Review of a modelled antibody Fv against an Abi family protein from Xanthomonas

The target is an Abi family protein from Xanthomonas; the sequence used may be only one domain of it.

Target sequence: MTKTTFSKTAATPEQLLAKLRHAGLECSPAYEPTALAYLTCVGGYRLKGYWFHLIDPTSKKFPPGIRFEDIAARYEFDRNLRALTISAIDRLEVAIRTVMANYLSLKHSPTGF

Starting design, heavy and light variable domains: VH: EVQLQQSGAELVRPGALVKLSCKASGFTFTHYEMHWVKQRPEQGLELIGWIVPENGKTIYDPKFQDKASITADTSSNTAYLQLSSLTSEDTAVYYCARSNLTQIEYWGQGTTLTVSS VL: DIKMTQSPSSMSASLGESVTITCKASRDINKKLSWYQQKPWKSPKTLIYYANLLGDGVPSRFSGSGSGQDYSLTISSLESDDTATYYCLQAYGLPLTFGSGTKLELK

Modelled complex:
Amino acid sequence: MTKTTFSKTAATPEQLLAKLRHAGLECSPAYEPTALAYLTCVGGYRLKGYWFHLIDPTSKKFPPGIRFEDIAARYEFDRNLRALTISAIDRLEVAIRTVMANYLSLKHSPTGF
Amino acid sequence: EVQLQQSGAELVRPGALVKLSCKASGFTFTHYEMHWVKQRPEQGLELIGWIVPENGKTIYDPKFQDKASITADTSSNTAYLQLSSLTSEDTAVYYCARSNLTQIEYWGQGTTLTVSS
Amino acid sequence: DIKMTQSPSSMSASLGESVTITCKASRDINKKLSWYQQKPWKSPKTLIYYANLLGDGVPSRFSGSGSGQDYSLTISSLESDDTATYYCLQAYGLPLTFGSGTKLELK
């Protein structure tokens, strides 16, 4: 399998936005700077997970009415969900370590050590 | 299906004023730019300027600053090119085009303007 | 103004050949270049936008490449229907400027 030279042909955020709009994605001029910021800072590869299933595989076009804002909102929802999930896991880990430490302390040193 | 339907051919006298139209369909008119391009017989393409219908901002090539006026009506999804003080040098085909990030994607069929005494 | 130097101004080529048309900008235009095909008495048709992205319904034998100041359009297997004039347009800086065009004729 040949190794890709993708880095030399990587699309710029502007190219990617142009391609998405050409495919029918709604993005007003007023929203354009925000859209470019998402493509720059989050990256097209990561954001693609939120739009690829919307594109008709035959026409290669978005359905009418799909906005960049809708894609961004889905990304933000998942980002917020991940942040809440990570916080919950961290609290559980601390609780488990505390319980284990207390158990080991009682088992090995009930009167003094 | 993006479509740009331009108004019909015009035959006008020197010194007159003409207003050409370009009706858009198949896309959200306010989300793109509308360009106007001039092509004289057996010659290349010259950009006249464009409009952003969302806010009405226009940009002109300096050669056309005093010749052309570009407007848009978002209620009818129509862009307009007004040409004033017509001379024989204005005899040309005029195209409207939809663009995004200033990249022209789709062209209208063209409107032939003939300036003849 | 950004000057676009398009070459050649005309060319003849045989069916099935591969040809390349070039546009050189007087400064870096950051891939903001498009290619158009215009057949006699027809409106232009977008072939390539943003240096290398294919327009709607454009056969894959058309390809665009380039960056910085140097851009090219390649037609890899000429068909009789490719007889046309080809133009580039830079959209990086005002005023936007077209190349002077390349007439392609089949022998």

No binding result given here was measured: every structure and every outcome came out of a computation. Residues are numbered sequentially along each chain.

Trial 1 made the replacement N52Y in CDR-L2 of the light chain. With it introduced, much looser binding was predicted, and the reference remained the starting design. Light Asn52 had hydrogen-bonded to target Gln15. With tyrosine there, the model could not place the residue reliably against the target. A likely reason is size: tyrosine is far bulkier than the small polar asparagine that had suited Gln15.

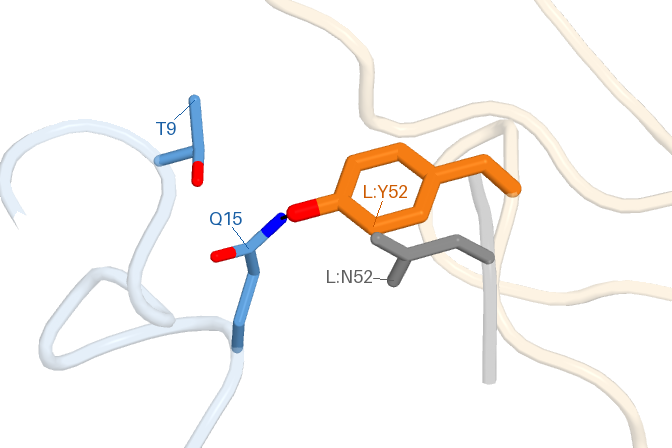
Light N52Y near target Thr9 and Gln15, with the old side chain in gray, the new one in orange and the target's residues in blue. These views use one predicted model apiece and draw its polar contacts as dashes; the description keeps to bonds found in a majority of the models.

Trial 2 combined two replacements, V52T in CDR-H2 of the heavy chain and Y49F in the light-chain framework. The predicted effect of the pair on binding was favorable, and both were carried into the reference. Heavy Val52 had rested against target Pro29, and Thr52 did the same. Light Tyr49 had lain against target Ala18, Lys19 and His22, and Phe49 kept all three. Heavy Asn100 also gained contact with Ala18. Phenylalanine keeps the aromatic ring and drops only the hydroxyl, which probably explains why that contact survived. The trial does not show which replacement brought the gain.

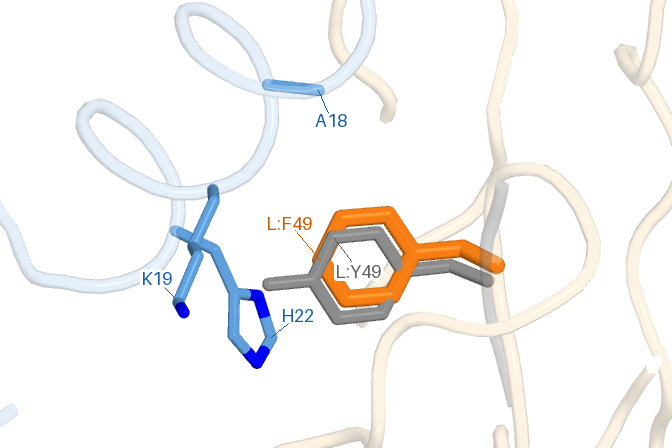
Light Y49F near target Ala18, Lys19 and His22.

Trial 3 made the replacement D56Y in CDR-L2 of the light chain. The variant was predicted to be a stronger binder than the reference, and Tyr56 was carried forward. Asp56 had formed a salt bridge with target Lys61, touched His22, and hydrogen-bonded to His22 through its own backbone. Tyr56 kept the backbone bond and the His22 contact, and lay against Lys61 where the salt bridge had been. The larger side chain perhaps repaid the lost charge pairing by offering more surface to both residues.

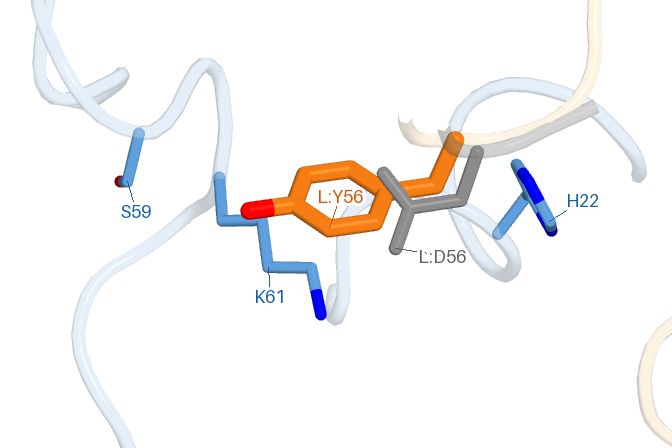
Light D56Y near target His22, Ser59 and Lys61.

Trial 4 combined E105N in CDR-H3 of the heavy chain with L53Q in CDR-L2 of the light chain. In this model the pair left the binder much worse at binding the target, and the reference was unchanged. Heavy Glu105 had both hydrogen-bonded to target His22 and lain against it; light Leu53 had covered parts of Gln15 and Lys19. Neither new side chain could be placed with confidence. Asparagine is shorter than glutamate and uncharged, and glutamine is more polar than leucine, so either change could have done the harm. The trial cannot separate them.

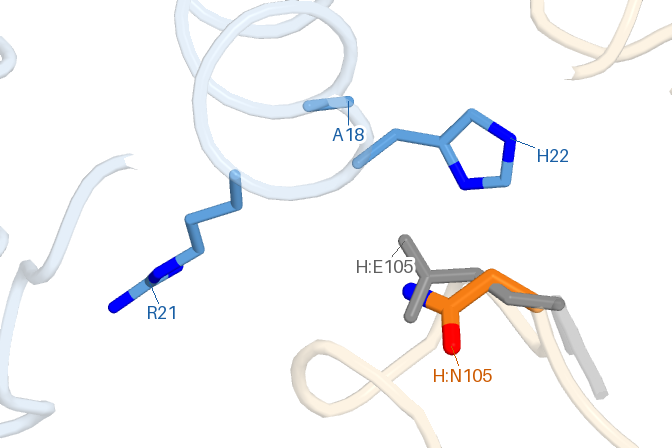
Heavy E105N, laid onto the earlier design's pose, near target Ala18, Arg21 and His22.

Trial 5 made the replacement Y56L in CDR-L2 of the light chain, at the position changed in trial 3. Recognition of the target was predicted to be about equal to that of the reference, so Tyr56 stayed. Leu56 reproduced every listed contact: the backbone hydrogen bond to His22 and the packing against His22 and Lys61. The likely inference is that this spot needs a side chain of some bulk, but neither an aromatic ring nor a hydroxyl.

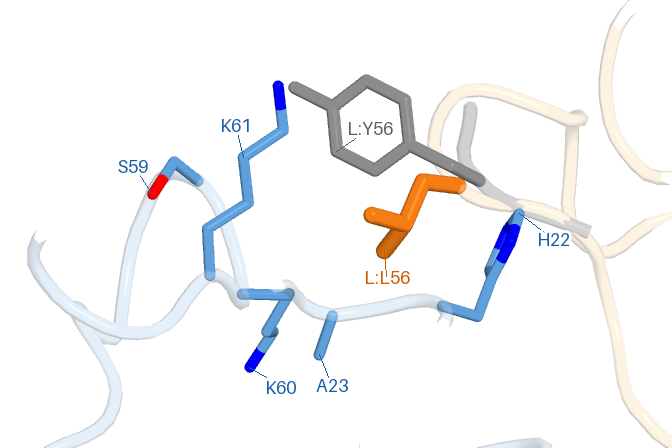
Light Y56L near target His22, Ala23, Ser59, Lys60 and Lys61.

Trial 6 made the replacement Y106Q in CDR-H3 of the heavy chain. The variant's interface with the target was predicted to be much worse than that of the reference, which kept Tyr106. That tyrosine had lain against target His22, and the model found no dependable placement for glutamine. Glutamine is polar and has no ring, so it probably could not replace the aromatic surface facing the histidine.

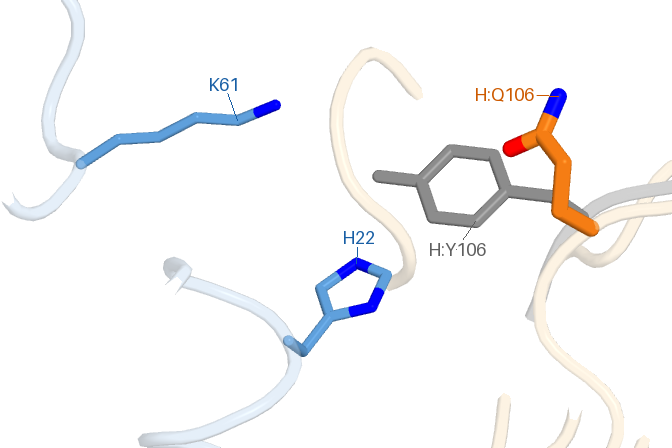
Heavy Y106Q near target His22 and Lys61.

Trial 7 made the replacement H31F in CDR-H1 of the heavy chain. With it introduced, much looser binding was predicted, and the reference kept His31. The histidine had hydrogen-bonded to target Glu26 and touched Glu26, Cys27 and Ser28. In the variant the antibody settled elsewhere on the target, with Phe31 against Arg82 and Ile86 and its backbone hydrogen-bonded to Arg79. Phenylalanine keeps a ring but its side chain cannot hydrogen-bond, so losing the polar link to Glu26 is a plausible cause.

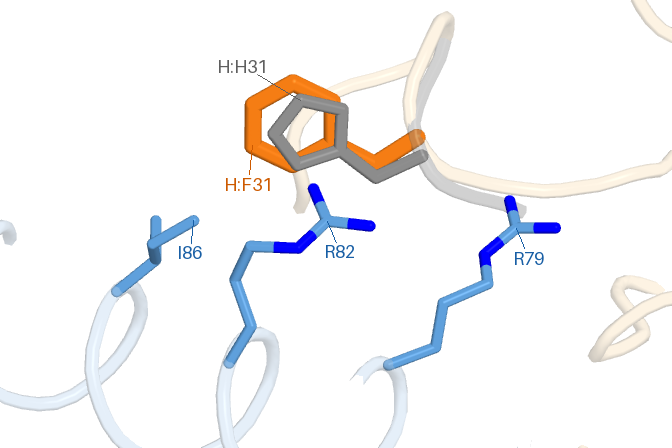
Heavy H31F near target Arg79, Arg82 and Ile86, with the old binder laid onto the new pose.

Trial 8 combined N100E and Y106E, both in CDR-H3 of the heavy chain. The predicted effect on binding was strongly unfavorable, and neither was kept. Asn100 had hydrogen-bonded to the backbone of target Ala18 and to Arg21, and touched both residues; Tyr106 had lain against His22. In the variant the antibody adopted another pose, where Glu100 formed a salt bridge with Lys19 and Glu106 held no lasting contact. The new charge pairing evidently did not make up for what was lost. Glutamate at 106, like glutamine before it, lacks a ring, but the share of each replacement remains unknown.

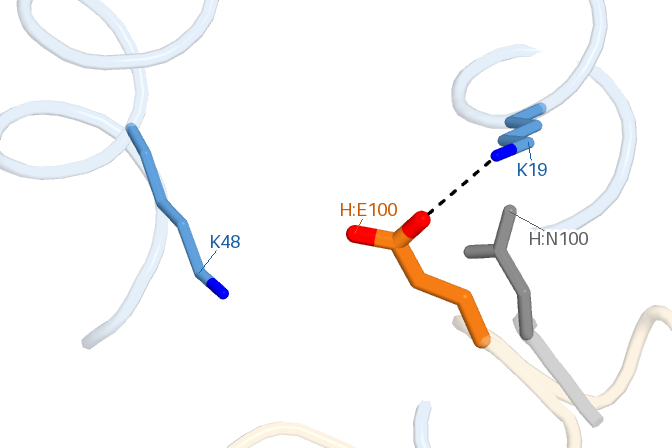
Heavy N100E near target Lys19 and Lys48, with the old binder laid onto the new pose.

Trial 9 made the replacement Y106L in CDR-H3 of the heavy chain. The variant was predicted to be a far weaker binder than the reference, and Tyr106 stayed. Leu106 no longer held the contact with target His22, and neighboring heavy Leu101 lost its contact with Glu32. Since leucine is greasy but not aromatic, hydrophobic character alone seems not to be enough here; the tyrosine ring is probably what matters.

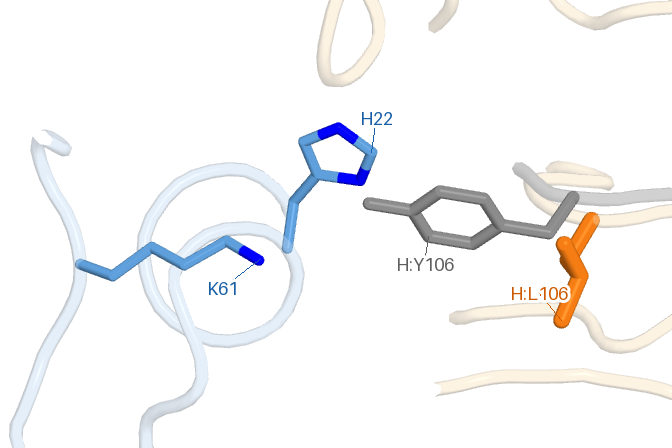
Heavy Y106L near target His22 and Lys61.

Trial 10 combined two light-chain replacements, K32S in CDR-L1 and G55Y in CDR-L2. In this model the pair left the binder much worse at binding the target, and the reference was unchanged. Lys32 had held no lasting contact with the target, and Gly55 had only grazed His22. Neither new residue could be placed reliably. The old contacts were too slight to explain so large a loss. One possibility is that tyrosine, much larger than glycine, did not fit, but the two changes were not tested apart.

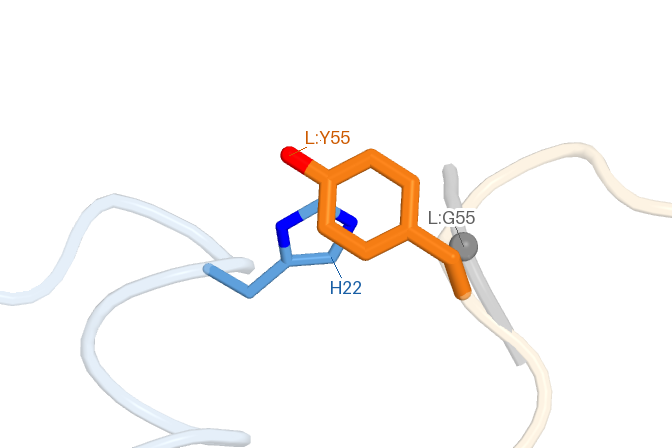
Light G55Y, laid onto the earlier design's pose, near target His22.

Trial 11 made the replacement F49M in the light-chain framework. Recognition of the target was predicted to be much poorer than in the reference, which kept Phe49. The phenylalanine had covered target Ala18, Lys19 and His22; Met49 held none of them. The whole pose shifted, and the heavy chain lost His31's packing against Glu26, Tyr32's hydrogen bond to the backbone of Arg21, and Glu54's contact with Pro29. Methionine is hydrophobic but has no ring, which suggests that an aromatic side chain is needed here.

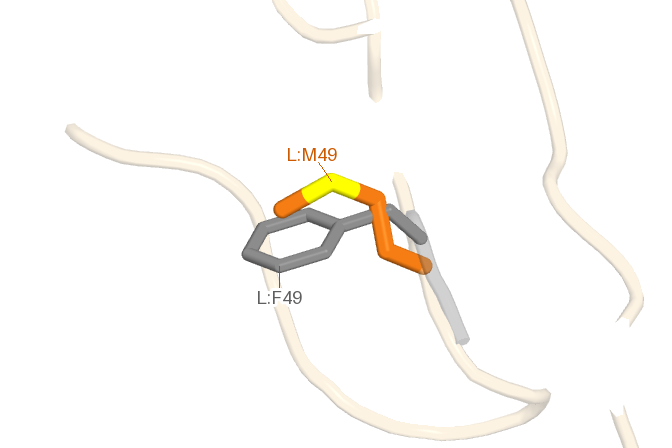
Light F49M, with the old binder laid onto the new pose and no target residue close enough to be drawn.

Trial 12 combined two heavy-chain replacements, Y32V in CDR-H1 and L101Y in CDR-H3. The variant's interface with the target was predicted to be much worse than that of the reference, and neither was kept. Tyr32 had hydrogen-bonded to the backbone of target Arg21, while Leu101 had nestled among Glu14, Leu17, Ala18 and Glu32. The model placed neither new side chain confidently. Valine's side chain cannot form a hydrogen bond, and tyrosine is bulkier than leucine; either could be at fault.

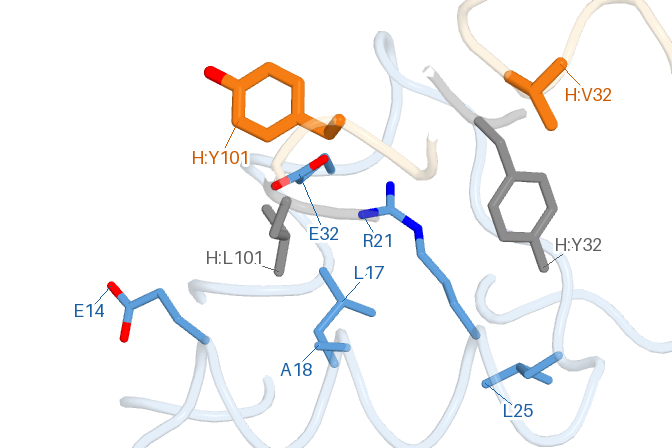
Heavy Y32V and L101Y near target Glu14, Leu17, Ala18, Arg21, Leu25 and Glu32.

Trial 13 made the replacement Y50S in CDR-L2 of the light chain. With it introduced, much looser binding was predicted, and the reference kept Tyr50. The tyrosine had lain across target Glu14, Gln15 and Ala18, and its backbone had hydrogen-bonded to Gln15. Ser50 held no lasting contact, and the antibody took up a different pose. Serine is probably too small to cover the surface that tyrosine had covered.

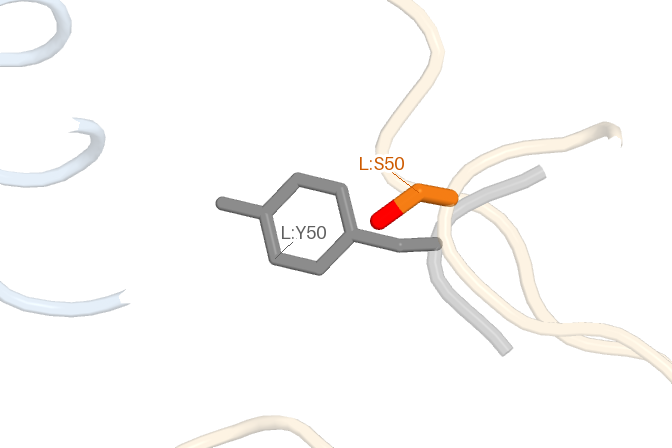
Light Y50S, with the old binder laid onto the new pose and no target residue close enough to be drawn.

Trial 14 combined Y106N in CDR-H3 of the heavy chain with Y56F in CDR-L2 of the light chain. The predicted effect on binding was strongly unfavorable, and neither was kept. Phe56 retained the backbone hydrogen bond to target His22 and the packing against His22 and Lys61. Asn106 lost Tyr106's contact with His22, while the backbone of heavy His31 gained a hydrogen bond to Arg21. Suspicion falls on position 106, where losing the ring had already been costly in single replacements, but Y56F was never tested alone.

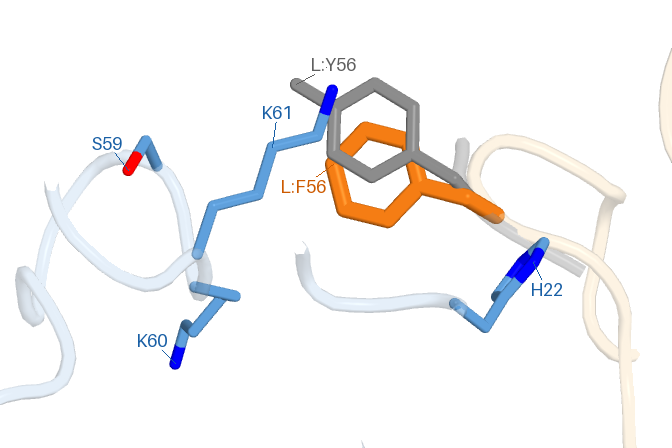
Light Y56F near target His22, Ser59, Lys60 and Lys61.

Trial 15 made the replacement K31L in CDR-L1 of the light chain. The variant was predicted to be a stronger binder than the reference, and Leu31 was carried forward. Lys31 had only brushed target Thr9 and Gln15; Leu31 only brushed Thr12 and Gln15. Heavy Asn100 meanwhile lost its hydrogen bond to Arg21. These contacts do not explain the improvement.

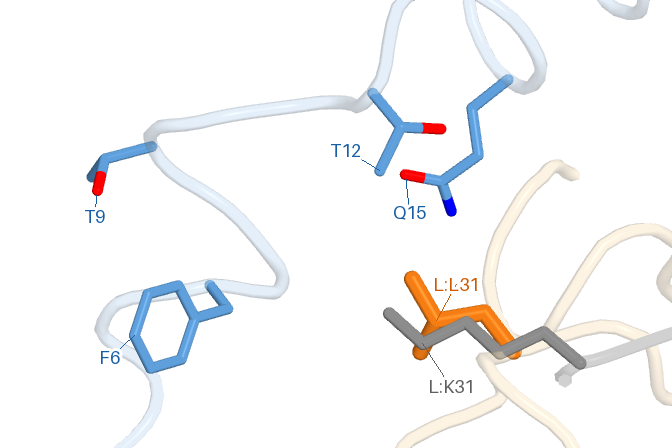
Light K31L near target Phe6, Thr9, Thr12 and Gln15.

Trial 16 made the replacement Y50K in CDR-L2 of the light chain. In this model it left the binder much worse at binding the target, and Tyr50 stayed. The tyrosine's contacts with Glu14, Gln15 and Ala18 were again at stake, and lysine could not be placed with confidence. Lysine is long but has no ring, so length alone probably does not meet the need here.

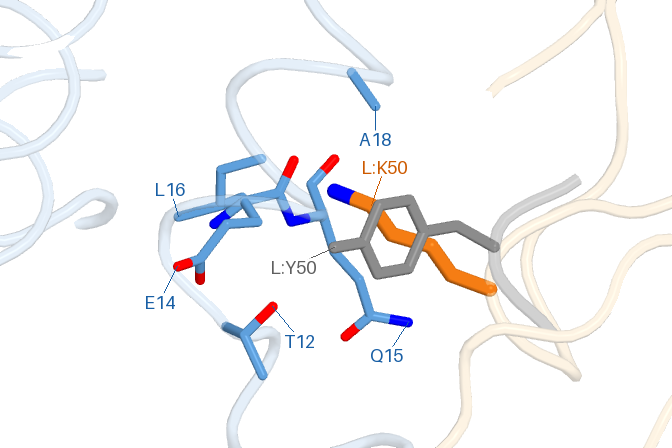
Light Y50K, laid onto the earlier design's pose, near target Thr12, Glu14, Gln15, Leu16 and Ala18.

Trial 17 combined N100L in CDR-H3 of the heavy chain with L53F in CDR-L2 of the light chain. Recognition of the target was predicted to be much poorer than in the reference, and neither was kept. Leu100 kept Asn100's contact with target Arg21 but lost Ala18. Phe53 kept Lys19 but exchanged Gln15 for His22. Nearby, heavy Leu101 lost Ala18 and Glu105 lost its packing against His22, although the backbone of His31 gained a hydrogen bond to Arg21. The bulkier side chains may have disturbed their neighbors; which one mattered more is unknown.

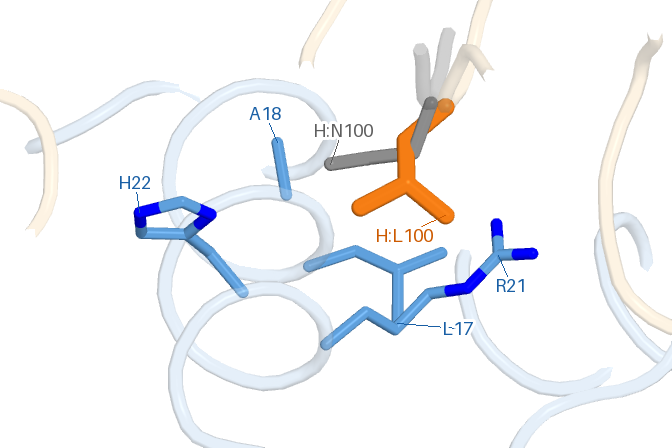
Heavy N100L near target Leu17, Ala18, Arg21 and His22.

The best design overall was therefore the reference left by trial 15, carrying heavy V52T and light Y49F, D56Y and K31L. It was predicted to bind far better than the starting design, though its modelled interface is only moderately confident.

Best design, heavy and light variable domains: VH: EVQLQQSGAELVRPGALVKLSCKASGFTFTHYEMHWVKQRPEQGLELIGWITPENGKTIYDPKFQDKASITADTSSNTAYLQLSSLTSEDTAVYYCARSNLTQIEYWGQGTTLTVSS VL: DIKMTQSPSSMSASLGESVTITCKASRDINLKLSWYQQKPWKSPKTLIFYANLLGYGVPSRFSGSGSGQDYSLTISSLESDDTATYYCLQAYGLPLTFGSGTKLELK

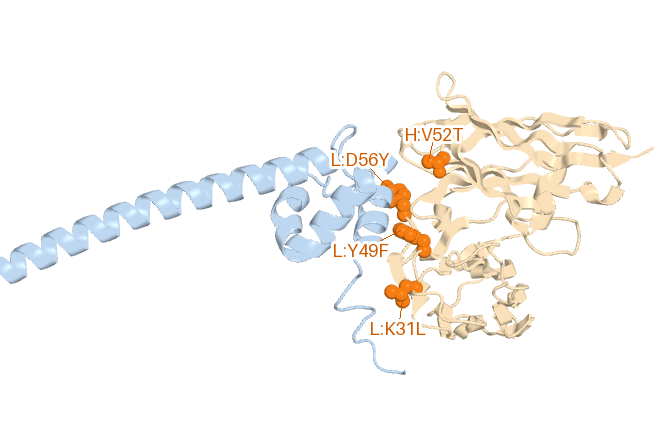
The whole final complex, with the target in pale blue, the binder in pale orange and the side chains that differ from the start as orange spheres.

What the predictions favor for this target is an aromatic cluster around His22 and Ala18, framed by a few polar contacts. Heavy position 106 should stay tyrosine: leucine and glutamine each failed there alone. Light position 49 wants a ring, tyrosine or phenylalanine, and not methionine. Light position 50 also wants its tyrosine, since serine and lysine both failed. Light position 56 is more forgiving: tyrosine and leucine were predicted to be about equal, and tyrosine better than aspartate.

Among the polar positions, heavy His31 is best kept for its link to Glu26, and light Asn52 for its link to Gln15; a large aromatic replacement was costly at each. Heavy Glu105, Tyr32, Asn100 and Leu101 and light Leu53 all make contacts worth preserving, but they were changed only in pairs, so the case for each is weaker. The same doubt covers light Lys32 and Gly55, which are safer left alone. Light Leu31 was favored over lysine for reasons the contacts do not show. Above all, avoid giving up a ring beside His22 or Ala18 for a polar, charged or merely greasy side chain, and do not count on a new salt bridge to repay the loss.